Biochemist: The target is a bacterial protein containing a dinitrogenase iron-molybdenum cofactor biosynthesis domain, and the binder is an 83-residue minibinder.

Target: MKQNQKIAIPTNEGMLWPHFGKAPQVTIVIVEEGQIKESVIKQSPEHEHGAMPRFLAAEGCTDVVCGGLGQGAVQMLAELGIEVHAGAPALPVDQVLAMYLDDTIEYGDGSCHHDGCGGHHHHHE

Starting binder: GEEEEEEEFQELLRMMRRFSARNYERGDANFFEIIQRKYLRVLKKLKSSGGSSRPFRILSNMYRFHEIQYENFMEKKKKKKQQ

Where is the site?

Structural biologist: It spans the target's helical stretch from Val93 to Asp102, nearby Pro92 and Thr104, and the strand from Ile36 to Ser39. The binder meets it with helices 1 and 3. Every structure and outcome here is computed, and nothing is measured.

Biochemist: The binder's Met62, in helix 3, rests against the target's Asp94 and Gln95. Say what M62L does to the interaction.

Structural biologist: It is predicted to loosen it greatly, leaving no reliable binding pose. Branched leucine may fit poorly where flexible methionine lies along the target's helix.

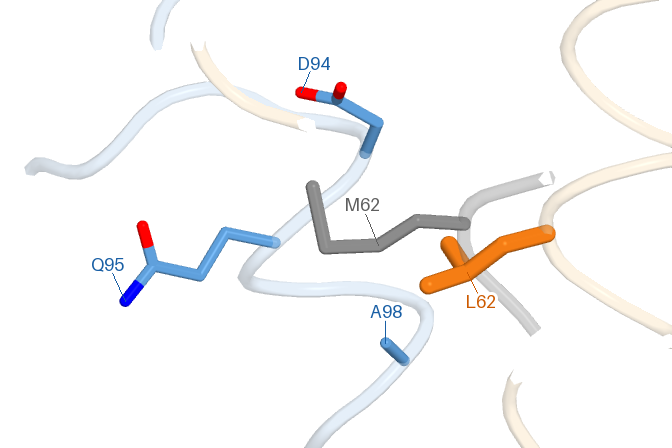
M62L beside Asp94, Gln95 and Ala98, with the old side chain gray, the new one orange and target residues blue. Dashes in these pictures mark polar contacts in a single prediction; the text goes by what most predictions agree on, which may be fewer bonds.

Biochemist: Leu13, in helix 1, touches the target's Gln95. Could L13Y weaken the interaction?

Structural biologist: Yes, the prediction is far worse, with no dependable placement. The larger ring may not fit against Gln95.

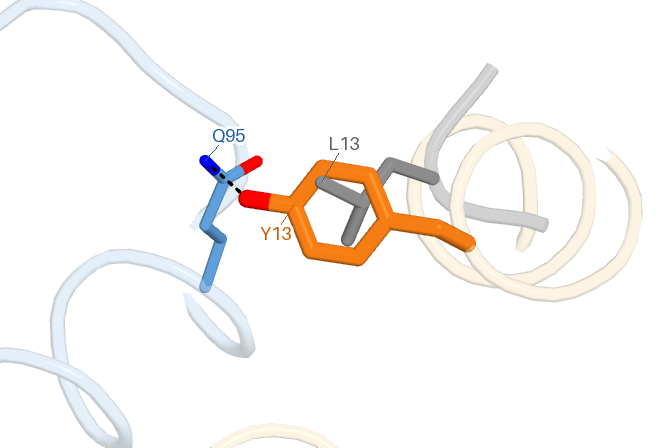
L13Y beside the target's Gln95.

Biochemist: Consider N61Y, in helix 3, where asparagine touches the target's Ala98 and hydrogen-bonds to its backbone. Does it raise, lower or preserve binding?

Structural biologist: It raises predicted binding, giving a new working design. Tyr61 loses the hydrogen bond but reaches beyond Ala98 to Leu101 and Asp102. Covering that largely nonpolar patch probably outweighs the loss.

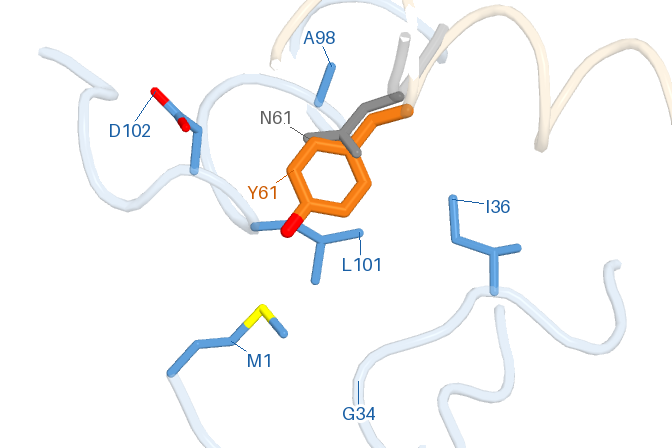
N61Y with the target's Ile36, Ala98, Leu101 and Asp102.

Biochemist: Arg54 hydrogen-bonds to the target's Thr104, Met62 meets Asp94 and Gln95, and Phe65 lies against Ser39, Val93, Asp94 and Leu97. What does R54K/M62Q/F65Q do?

Structural biologist: It loosens the modelled interaction severely, and no convincing pose remains. Polar glutamines probably cover this surface poorly, though no single mutation can be blamed.

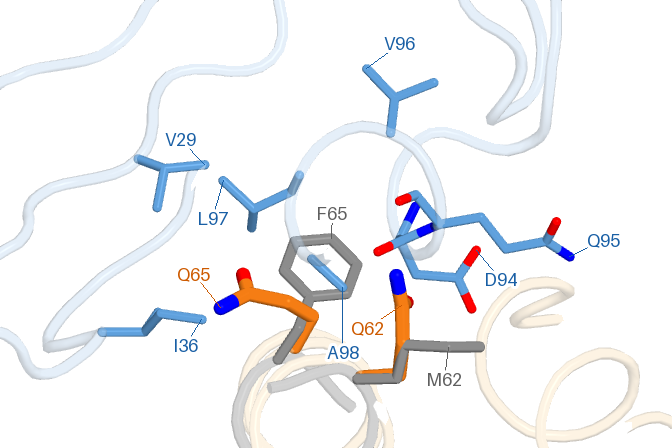
F65Q and M62Q laid onto the earlier pose, near Asp94, Gln95 and Leu97.

Biochemist: His66 hydrogen-bonds to the target's Asp94. Could H66R weaken binding?

Structural biologist: Unlikely; predicted binding stays similar, so the working design keeps histidine. Arg66 forms a salt bridge with Asp94, and Phe65 picks up the target's Thr27. One polar partner for the aspartate seems about as good as the other.

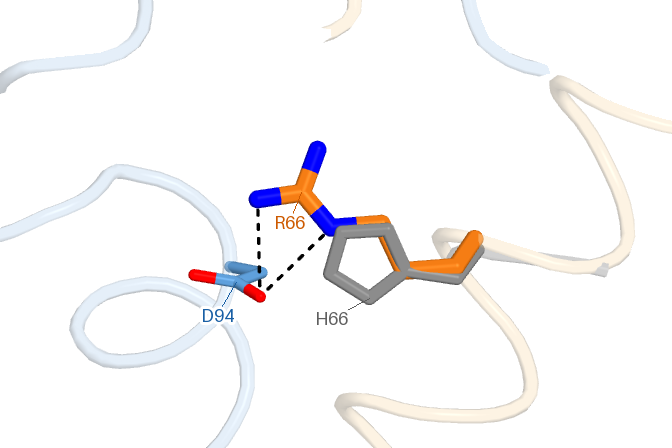
H66R beside the target's Asp94.

Biochemist: Consider R57Q, where arginine forms a salt bridge with the target's Asp102. Which way does binding move?

Structural biologist: Down, in the prediction. Gln57 only grazes Asp102, and Arg54 loses its hydrogen bond to Thr104. The charge pair probably steadies this end of helix 3.

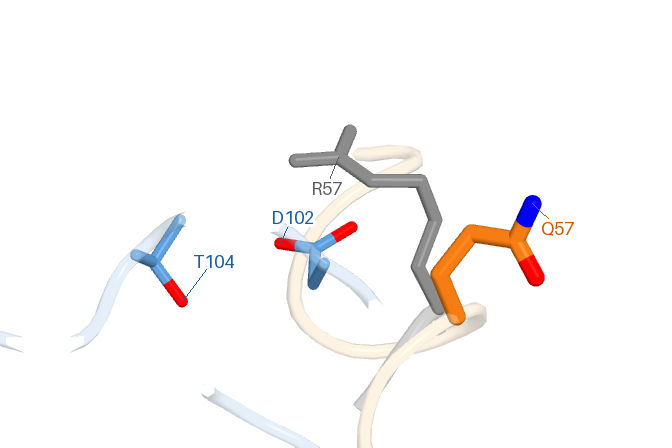
R57Q with the target's Asp102 and Thr104.

Biochemist: Met16 brushes the target's Asp94, Ile58 sits against Ala98, Met99 and Asp102, and Arg64 hydrogen-bonds to the backbone of Ile36. Say what M16Q/I58T/R64P does.

Structural biologist: Predicted binding falls sharply, without a trustworthy pose. Proline could disrupt helix 3 and threonine makes a nonpolar contact more polar, but their effects aren't separable.

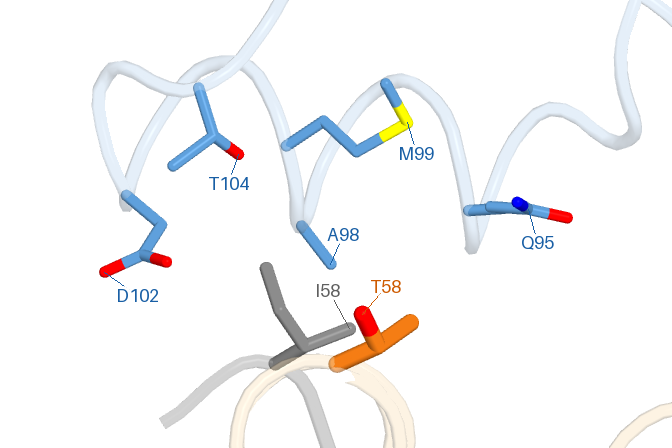
I58T with the target's Ala98, Met99 and Asp102.

Biochemist: Arg57 pairs with the target's Asp102, Ile68 lies along Ile36 to Ser39, and Asn72 hydrogen-bonds to the backbone of Ser39. Could R57Y/I68Q/N72R weaken the interaction?

Structural biologist: Yes, it is expected to weaken it greatly, and the binder finds no settled position. Losing the salt bridge while altering the strand contacts may undermine both ends of the interface.

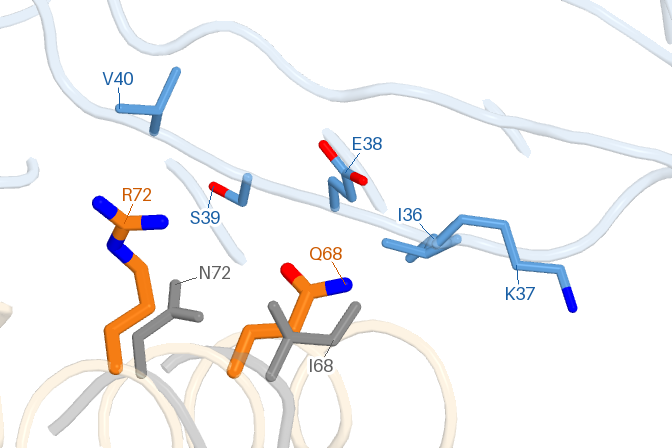
I68Q and N72R laid onto the earlier pose, beside Ile36 to Val40.

Biochemist: Consider R17H, in helix 1, where arginine touches the target's Pro92. Is binding raised, lowered or preserved?

Structural biologist: Raised, by prediction, and His17 joins Tyr61 in the working design. It still touches Pro92, so the contacts don't explain the gain. A compact ring may simply sit better against proline.

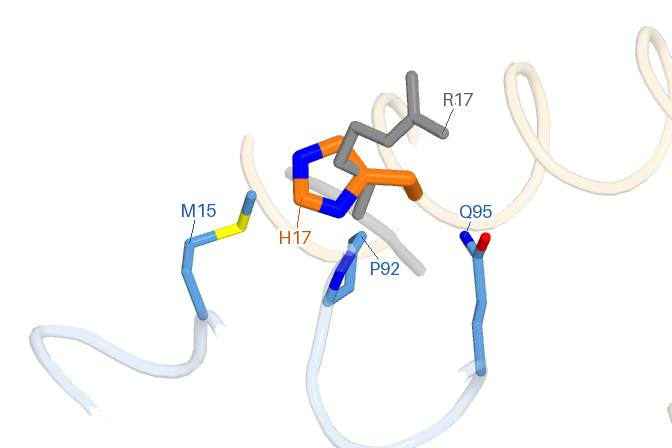
R17H with the target's Met15, Pro92 and Gln95.

Biochemist: Arg54 and Arg64 hydrogen-bond to the target's Thr104 and Ile36, and Phe65 covers Val93 and Leu97. What does R54W/R64F/F65S do?

Structural biologist: It loosens the computed interaction drastically, leaving the pose uncertain. Serine can't cover what phenylalanine does, and the new rings are unlikely to reproduce the arginines' bonds. Any of these could contribute.

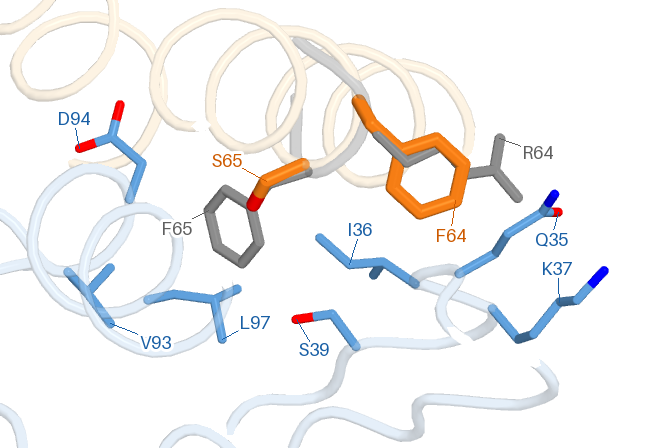
F65S and R64F laid onto the earlier pose, near Ile36, Val93 and Leu97.

Biochemist: With those same arginine contacts, and Tyr61 against the target's Ala98, Leu101 and Asp102, could R54L/Y61F/R64P weaken binding?

Structural biologist: Yes, the prediction is much worse, with no credible pose. Proline within the helix is again a suspect, so this says little about whether Tyr61 needs its hydroxyl.

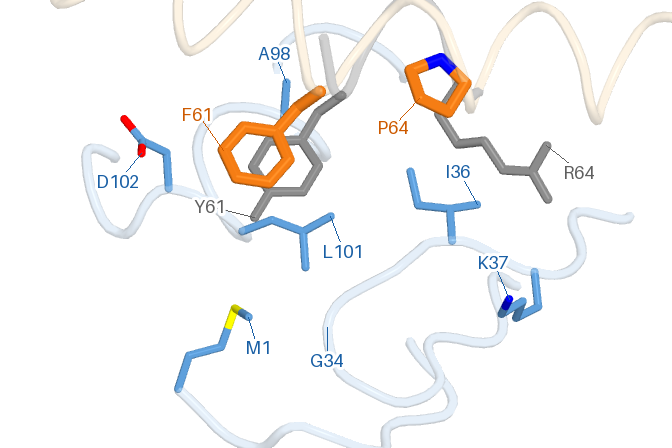
Y61F and R64P with the target's Ile36, Ala98, Leu101 and Asp102.

Biochemist: Consider I58T/I68L/Q69I. Ile58 meets the target's Ala98, Met99 and Asp102, Ile68 follows the strand, and Gln69 hydrogen-bonds to Ser39. How does binding fare?

Structural biologist: Predicted binding drops steeply. Thr58 hydrogen-bonds to Asp102, Leu68 touches Ile36 to Glu38, and Ile69 touches Ser39 to Ile41. Tyr61 and Phe65 gain contacts too, but Arg54 and Asn72 lose their hydrogen bonds and Arg57 no longer rests against Asp102. The helix may shift, with the new contacts failing to compensate.

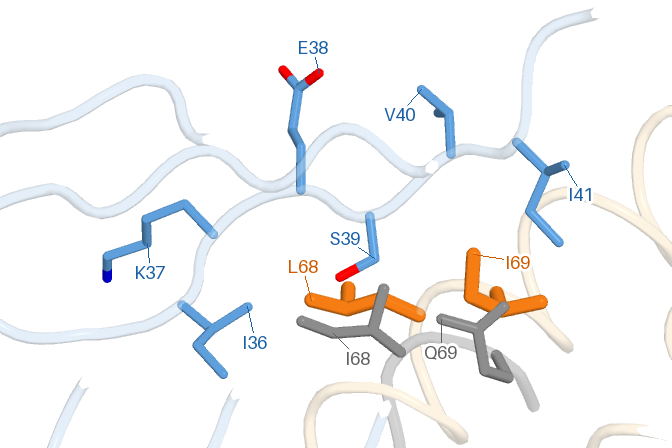
I68L and Q69I beside the target's Ile36 to Ile41.

Biochemist: Ser20 and Glu71 have no lasting target contact, while Ile58 meets Ala98, Met99 and Asp102. Say what S20N/I58V/E71R does.

Structural biologist: It tightens the predicted interaction, and all three mutations enter the working design. Val58 retains Met99 and Asp102, Asn20 brushes Asp94, and Arg71 brushes Lys37. Valine stays nonpolar, unlike the similarly sized threonine, which may matter, but no mutation earns the credit alone.

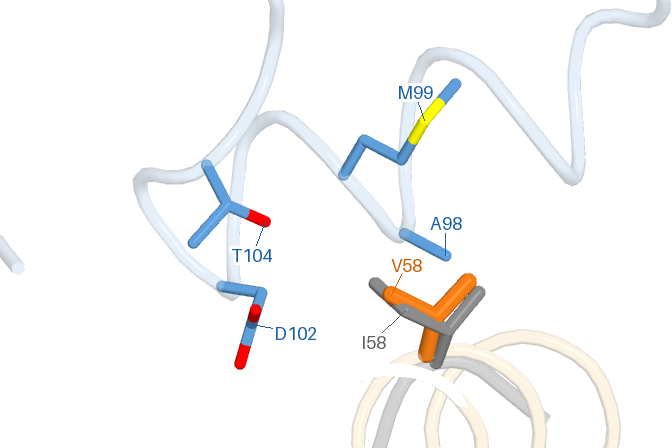
I58V with the target's Ala98, Met99 and Asp102.

Biochemist: Phe31 and Glu33, in helix 2, and Tyr63, in helix 3, make no steady target contact. Could F31L/E33P/Y63F weaken the interaction?

Structural biologist: Yes, markedly, in the model. The replacements make none either, yet Leu13 loses Gln95 and Arg54 loses its bond to the Thr104 backbone, despite small gains by Phe65, His66 and Ile68. The binder's own fold may be disturbed, perhaps by the proline.

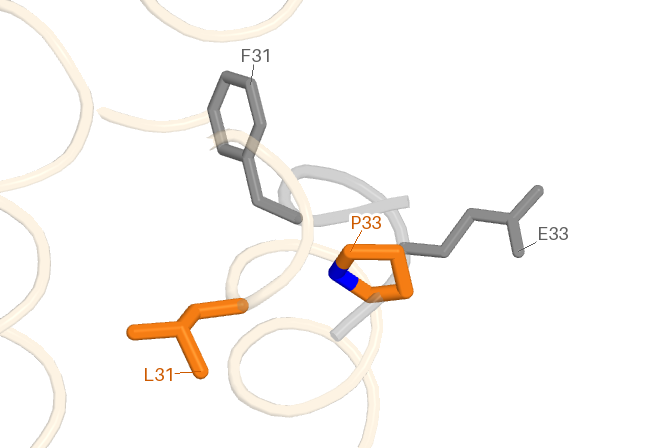
F31L and E33P with the old binder laid onto the new pose, and no target residue close enough to draw.

Biochemist: Consider Y24Q, in helix 1. Tyr24 touches the target's Gly14, Ile41 and Val93 in the starting design, but nothing steadily in the working one. What happens to binding?

Structural biologist: It is predicted to fall. Gln24 has no steady contact either, and Met62 gains the target's Ala98, so the contacts don't account for it.

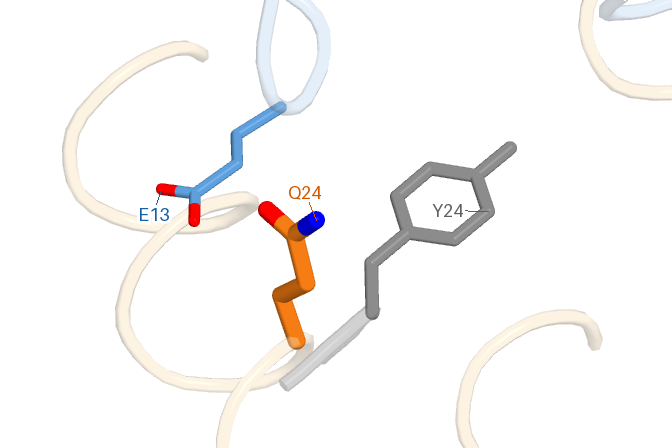
Y24Q near the target's Glu13, with the old binder laid onto the new pose.

Biochemist: Say what H66A does, given histidine's hydrogen bond to the target's Asp94.

Structural biologist: It loosens the predicted interaction. Ala66 makes no lasting contact. Asn20 now hydrogen-bonds to Asp94, but Leu13 loses Gln95 and Val58 loses Met99. Since arginine is tolerated, position 66 seems to need a donor that reaches the aspartate.

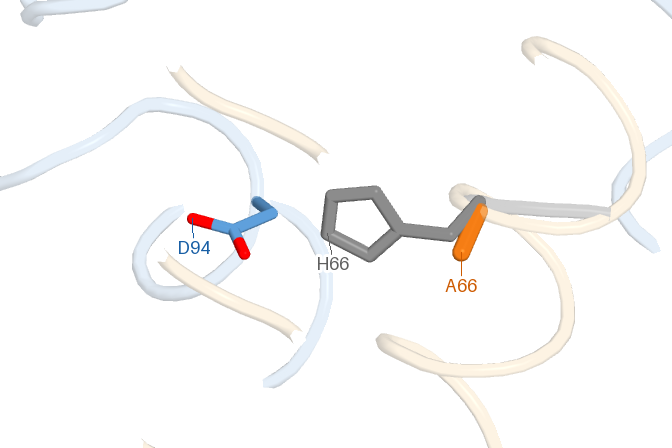
H66A beside the target's Asp94.

Biochemist: Ile68 lies against the target's Lys37 and Glu38. Could I68T weaken the interaction?

Structural biologist: Yes, the predicted loss is large, with no reliable pose. Smaller, polar threonine probably covers the nonpolar stems of those side chains poorly. Leucine also appears in a poor variant, though among other mutations, so shape may count too.

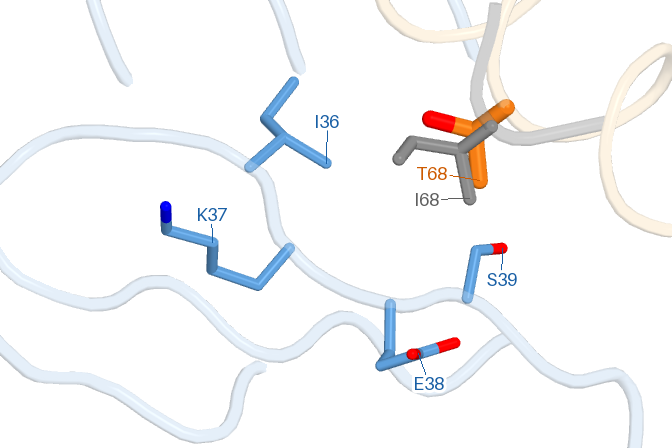
I68T laid onto the earlier pose, beside Ile36 to Ser39.

Biochemist: Which design is best overall?

Structural biologist: The one carrying R17H/S20N/I58V/N61Y/E71R. It is predicted to bind far better than the start, with a confidently modelled interface.

Final binder: GEEEEEEEFQELLRMMHRFNARNYERGDANFFEIIQRKYLRVLKKLKSSGGSSRPFRVLSYMYRFHEIQYRNFMEKKKKKKQQ

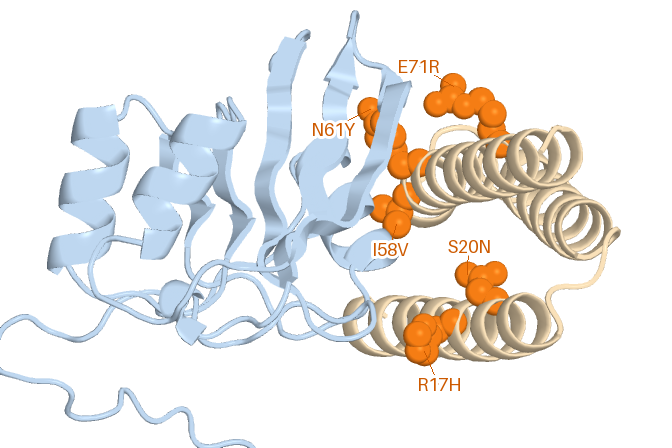
The final complex, with the target pale blue, the binder pale orange and side chains that differ from the start as orange spheres.

Biochemist: What does this target want from a binder?

Structural biologist: The predictions favor an unbroken helix 3 with well-fitted, mostly nonpolar side chains: Tyr61 over the target's Ala98 and Leu101, Met62 against Asp94 and Gln95, and Ile68 along the strand. On helix 1, they favor leucine at 13 and histidine at 17. The target's acids want partners, a positive Arg57 for Asp102 and histidine or arginine at 66 for Asp94.

The best design also has Val58 against Met99, Phe65 over Val93 and Leu97, and hydrogen bonds from Arg54, Arg64, Gln69 and Asn72, though these positions change only in combinations. The predictions argue against extra bulk at 13, leucine at 62, threonine at 68, glutamine at 24 or 57, alanine at 66 and, less directly, prolines within the helices.